Designing a nanobody against DNA recombination-mediator protein A

The target is DNA recombination-mediator protein A from Rhodovirinae, or possibly one domain of it. Its site consists of two largely helical stretches, one near the start of the chain and one near the end, which mix greasy side chains with charged ones.

Target sequence: MTKELTYAGIGARRTPIQYRTSMEKAASSLAKMGFILHSGAAQGADESFELGCNSVQGRKRIFLPFKGFRRHQSEYCNPSKEARIIASTFHPNWENVGNTGRNFHARNVYQVLGFDMRTPVCFVLCWTPNGKHVGGTGQALRMADHYEIPILNFAIHSQEEISERILEIYERNTE

Starting nanobody: DVQLQASGGGSVQAGGSLRLSCVASQNISDFAFLGWYRQVPGSQRERVALIDDVITIYAGSVEGRFTISRDNAKNSIYLQMNNLKPEDSAVYYCRAILSGQYWGQGTQVTVSS

Numbering runs sequentially along each chain, with no antibody scheme. Every structure here is computed, not measured, and so is every judgment that binding rises, falls or holds.

At the outset, the binder's Ala32, Phe33 and Ile97 gather around the target's Met33, while its Phe33 and Leu50 rest on the target's Leu167. The binder's Arg95 forms a salt bridge with the target's Glu171, and its Ser99 makes a backbone hydrogen bond with the target's Lys32. Mutations always refer to the binder, and each variant is compared with the template, the best design so far.

1. Is the effect of A32R+F33I+I57M on affinity positive, negative or null? Strongly negative, by prediction. In the template, Ala32 and Phe33 of CDR1 cover the target's Ser29, Met33 and Leu167, and Ile57 of CDR2 lies against its Ser163 and Glu164. The variant cannot be placed reliably, so its contacts are unknown. A long, charged arginine may fit poorly where alanine sat, but the three mutations cannot be separated.

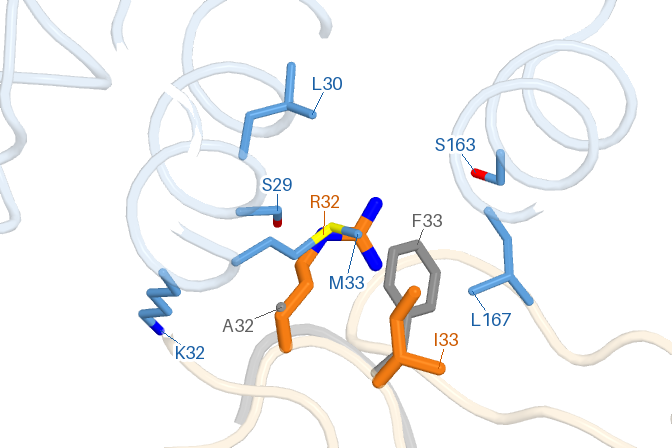
A32R and F33I near the target's Ser29, Met33 and Leu167, with old side chains gray, new ones orange and target residues blue. These views use one predicted model apiece and draw its polar contacts as dashes; the text counts only contacts that most of the models share.

2. What is the binding verdict on L50F+Y58D+I97P? Indifferent, with no real change predicted. Phe50 in CDR2 keeps leucine's contact with the target's Leu167 and adds Glu164. Pro97 in CDR3 holds the target's Met33 but loses Tyr170, and binder position 58 has no consistent contact either way. Elsewhere the binder's Arg47, Asp52 and Val54 gain contacts, while Ile57's packing and Arg95's salt bridge go. These changes plausibly cancel, and the template stays.

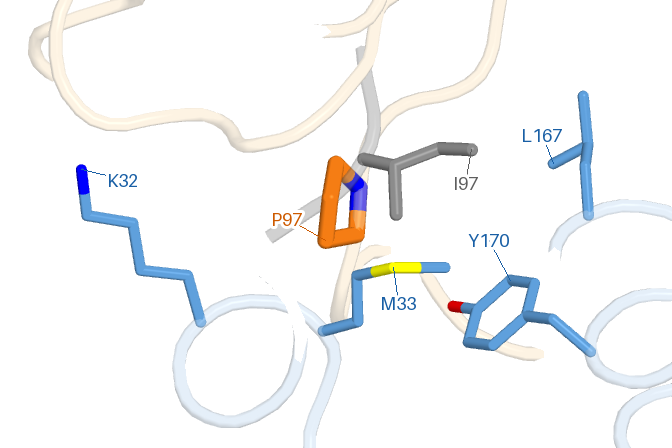
I97P beside the target's Met33, Leu167 and Tyr170.

3. Is there any binding benefit from F33Q+T56I+L98P? None; the combination is a predicted liability. The binder's Thr56 and Leu98 only graze the target, whereas its Phe33 covers the target's Met33 and Leu167. No dependable pose emerges. Polar glutamine may suit that greasy patch badly, or proline may constrain CDR3.

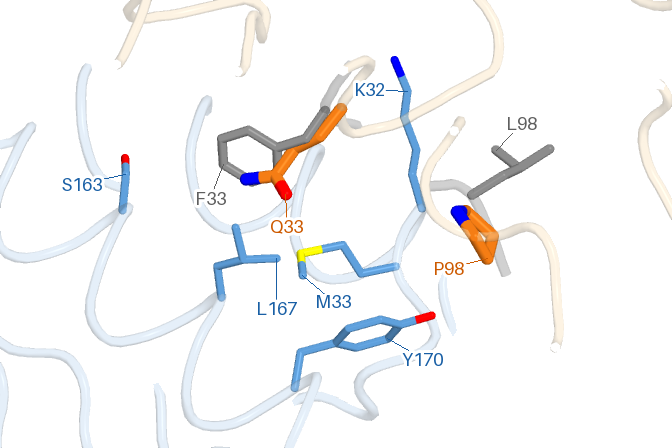
F33Q and L98P with the target's Lys32, Met33, Leu167 and Tyr170.

4. Is S29D+A32V+D52N deleterious to binding? No, it is predicted to be advantageous, and it becomes the template. Val32 keeps alanine's contacts with the target's Ser29 and Met33 and adds Lys32, perhaps filling spare room. The binder's Asp29 and Asn52, like their predecessors, just brush the target's Lys32 and Ser163 respectively, though their charge changes could suit the basic and acidic stretches they face. The binder's Ile55 gains the target's Glu160 as Ile57 leaves Ser163. Credit belongs to the trio.

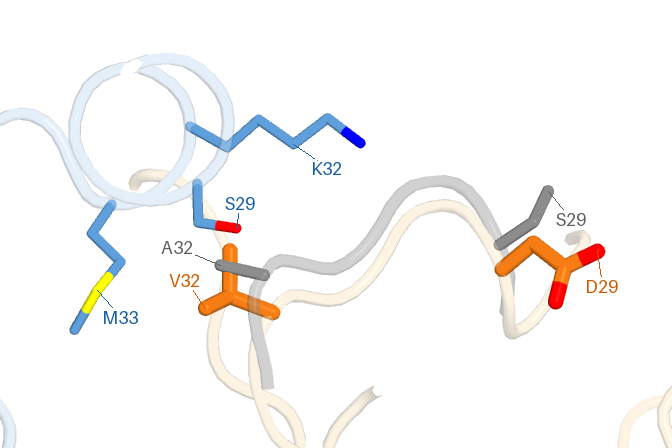
A32V and S29D facing the target's Ser29, Lys32 and Met33.

5. Is the V32I+I55G+G100F variant going to bind worse? Yes, far worse, the model says. It enlarges Val32, strips the CDR2 side chain that lies on the target's Glu160 and Ser163, and puts a ring where Gly100 skims the target's Tyr170. Crowding or lost packing could be responsible, but no trustworthy pose is available to decide.

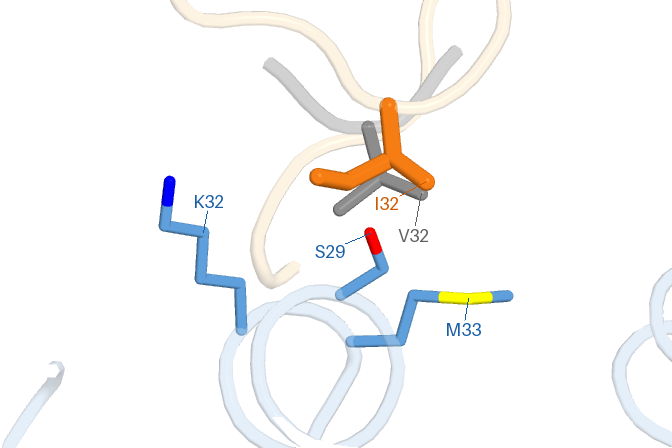
V32I next to the target's Ser29, Lys32 and Met33.

6. Which way does N52D+I97Q+L98I move affinity? Sharply down, as computed. Ile97 offers hydrocarbon to the target's Met33 and Tyr170, so an amide there may be unwelcome. Yet the variant also restores a charge near the target's Ser163 and reshapes Leu98, which leans on the target's Lys32. Its position on the target is uncertain, and so is the cause.

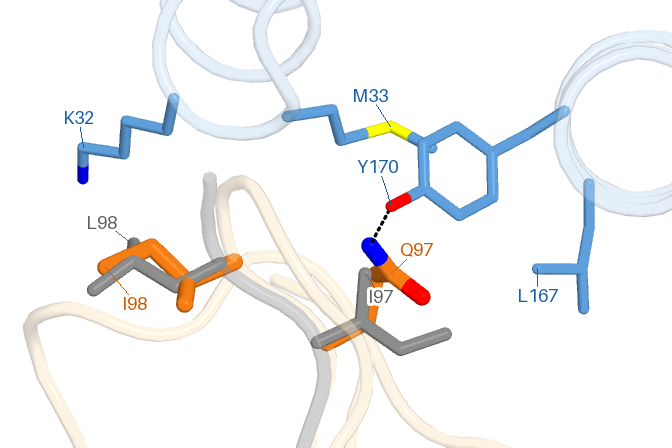
I97Q and L98I among the target's Lys32, Met33, Leu167 and Tyr170.

7. What is the verdict on F33A+I55T+L98E? Unfavorable, with weaker binding expected. In the template, Phe33 meets the target's Met33, Ile55 its Glu160 and Ser163, and Leu98 its Lys32. All three become smaller or more polar, and no convincing complex results. Lost hydrophobic surface is a reasonable guess.

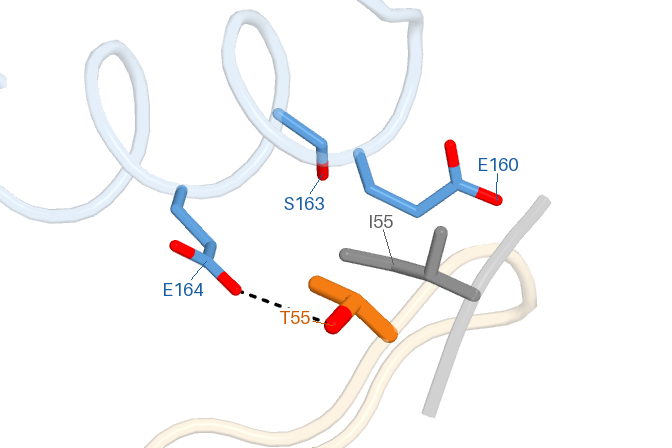
I55T alongside the target's Glu160, Ser163 and Glu164.

8. Does I97P+S99D bring any benefit? None; the prediction is a heavy loss. Both mutations fall in CDR3, where Ile97 touches the target's Met33 and Tyr170 and Ser99 bonds to the backbone of its Lys32. The new contacts cannot be established. Since Pro97 also appears in the neutral variant 2, aspartate is a suspect, but the backgrounds differ.

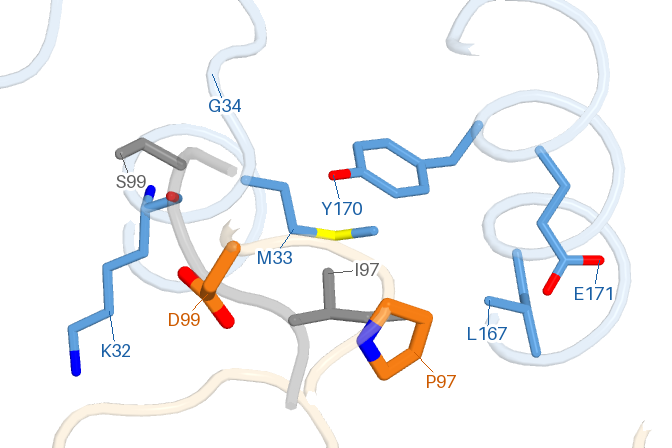
I97P and S99D, laid onto the template's pose, near the target's Lys32, Met33 and Tyr170.

9. Is S99K deleterious? No, it is neutral in the model. Lysine preserves the backbone hydrogen bond with the target's Lys32 and also packs against that residue, while the binder's Val54 picks up the target's Glu160. A bond between backbones needs no particular side chain, which may explain the tolerance. The template keeps Ser99.

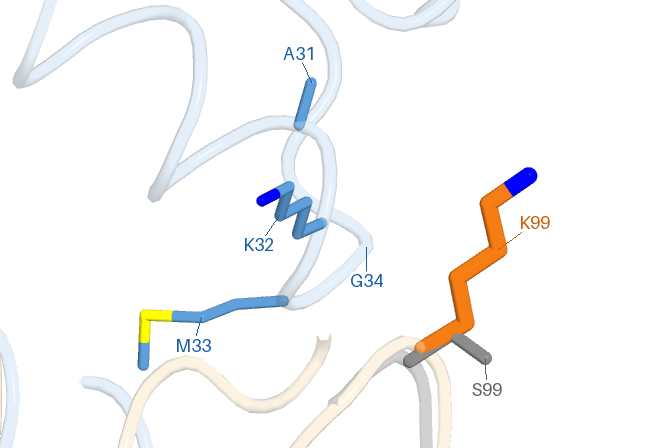
S99K near the target's Ala31, Lys32, Met33 and Gly34.

10. Is L98G going to bind worse? No, it is predicted to bind far better, and it becomes the template. Leucine presses on the target's Lys32, whereas glycine makes only glancing contact with Lys32 and Met33. The contacts alone do not explain this gain. Glycine may relieve crowding or allow CDR3 a backbone shape that other residues resist.

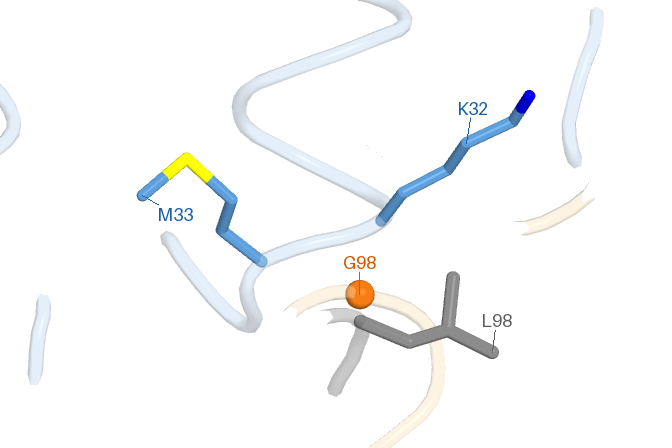
L98G opposite the target's Lys32 and Met33.

11. Does I97V raise, lower or preserve affinity? It raises predicted affinity and is carried forward. One carbon shorter, valine keeps the target's Tyr170 and exchanges Met33 for Leu167. The binder's framework Arg47 leaves the target's Leu167 and moves its salt bridge from Glu171 to Glu164, while the binder's Tyr37 loses its hydrogen bond to Glu171. In CDR2, Ile55 reaches the target's Gln159 and Ile57 its Glu160. The smaller side chain seems to let the nanobody settle differently.

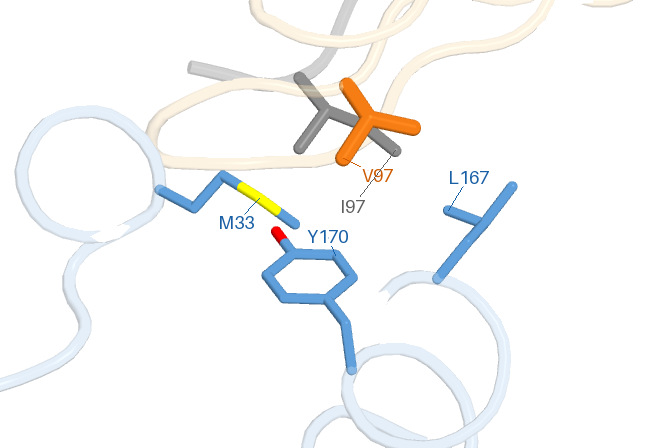
I97V with the target's Met33, Leu167 and Tyr170.

12. How does V32I+F33V+I55K fare? Unfavorably, with much weaker binding predicted. Val32 sits against the target's Ser29, Lys32 and Met33; Phe33 now spans its Met33, Ser163 and Leu167; and Ile55 rests on its Gln159 and Ser163. The variant finds no reliable placement. Valine probably cannot match the ring's reach, though either other mutation could contribute.

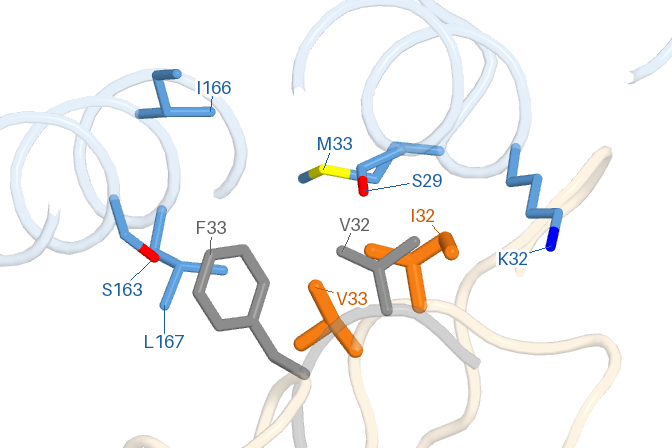
V32I and F33V facing the target's Ser29, Met33, Ser163 and Leu167.

13. Is anything gained from G98L? No, it carries a large predicted cost. In the current template, Gly98 makes a backbone hydrogen bond to the target's Tyr170. Leucine gives that up and leans on the target's Lys32 again, while the binder's Ser99 takes over the bond. This mirrors variant 10 and suggests that the side chain disturbs how the loop sits.

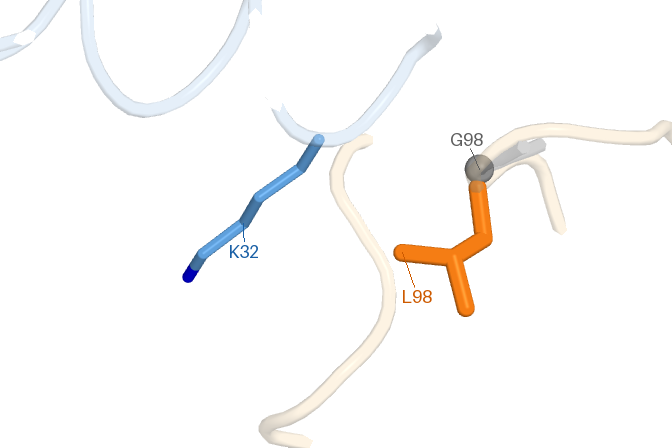
G98L beside the target's Lys32.

14. Is L50A+I57W+G98L deleterious? Yes, severely so in the model. Ala50 nearly loses the target's Leu167. Trp57 packs and hydrogen-bonds with the target's Glu164 but gives up Glu160, and Leu98 again trades the target's Tyr170 for Lys32. The binder's Tyr37 regains the target's Glu171, while Arg47 loses its salt bridge. G98L is very costly alone, so we learn only that the other two mutations do not rescue it.

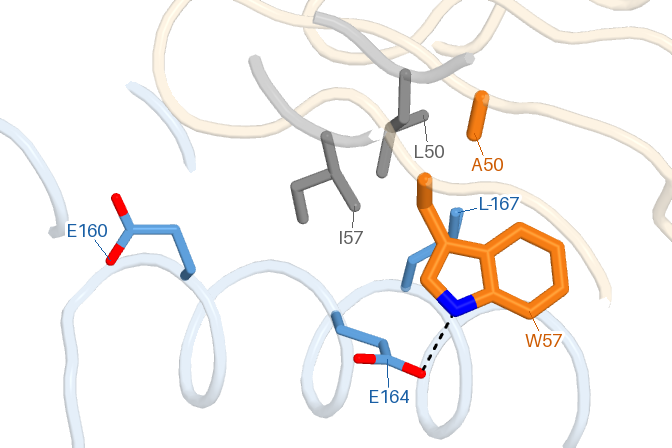
I57W and L50A near the target's Glu160, Glu164 and Leu167.

15. Will G98E bind worse? Yes, predicted binding drops. Glutamate might seem a natural partner for the target's Lys32, but it scarcely touches it and forms no salt bridge. The bond to the target's Tyr170 again passes to the binder's Ser99, and Val97 loses the target's Leu167. With both a greasy and a charged replacement losing, the likely trouble is having a side chain here at all.

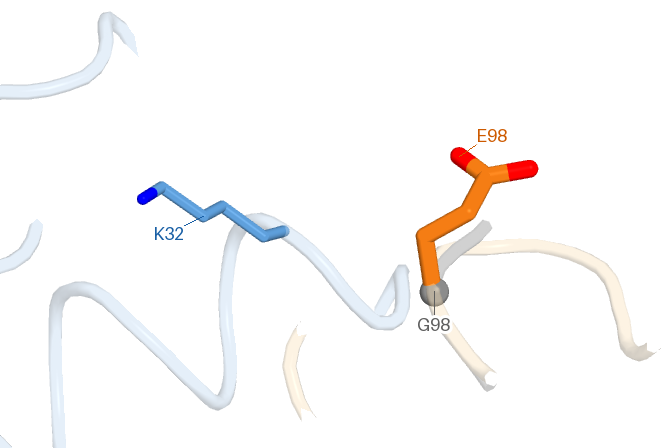
G98E near the target's Lys32.

16. Is the effect of I55V+S99K positive, negative or null? Positive, by prediction, and the pair is kept. Val55 holds the target's Gln159 and exchanges Ser163 for Glu160. Lys99 retains the backbone bond with the target's Lys32 and adds another to Tyr170, linking both stretches of the site. S99K is neutral on an earlier template, but neither mutation is tested alone on this one, so the gain belongs to both together.

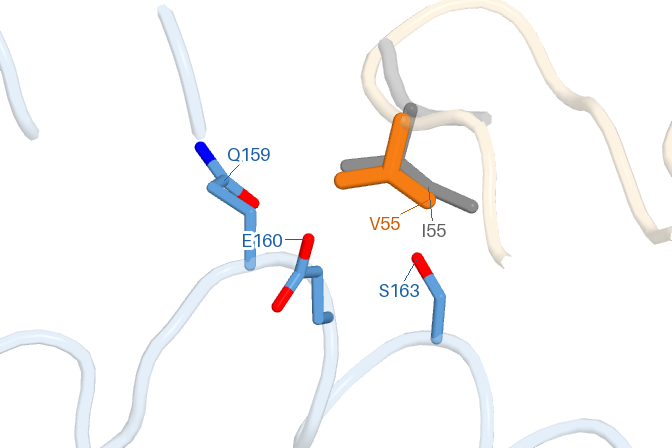
I55V against the target's Gln159, Glu160 and Ser163.

The best design is variant 16, which carries S29D+A32V+D52N+I55V+I97V+L98G+S99K. It has a confidently modelled interface and is predicted to bind far better than the start.

Final nanobody: DVQLQASGGGSVQAGGSLRLSCVASQNIDDFVFLGWYRQVPGSQRERVALINDVVTIYAGSVEGRFTISRDNAKNSIYLQMNNLKPEDSAVYYCRAVGKGQYWGQGTQVTVSS

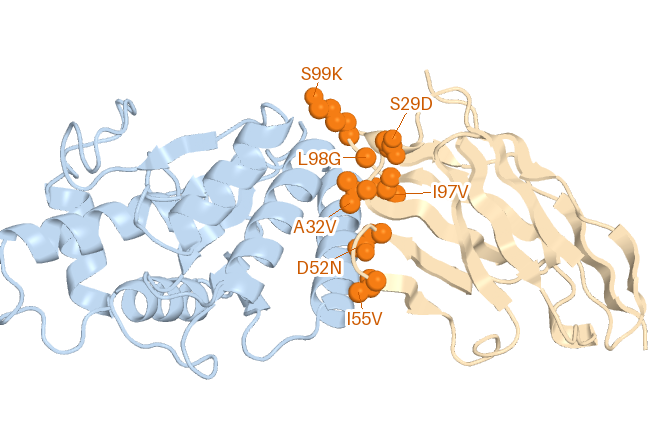
The whole final complex, with the target pale blue, the binder pale orange and side chains that differ from the start as orange spheres.

So what does this target want? The predictions favor hydrophobic cover for its Met33, Leu167 and Tyr170, supplied by the binder's Val32, Phe33, Leu50 and Val97. The clearest evidence comes from single mutations in CDR3, where valine beats isoleucine at 97 and glycine beats both leucine and glutamate at 98. Binder position 99 accepts serine or lysine and bonds through its backbone to the target's Lys32.

Along the acidic helix, the favored design pairs the binder's Arg47 with the target's Glu164 and its Arg95 with Glu171. Its Asn52 hydrogen-bonds to the target's Ser163, while its Val55 and Ile57 lay compact hydrophobic side chains along the target's Gln159, Glu160 and Glu164.

Above all, the predictions argue against a large side chain at binder position 98. They also discourage replacing Phe33, going larger than valine at 32, putting glycine or a polar residue at 55, and introducing Gln97 or Asp99, though these warnings rest only on combined mutations.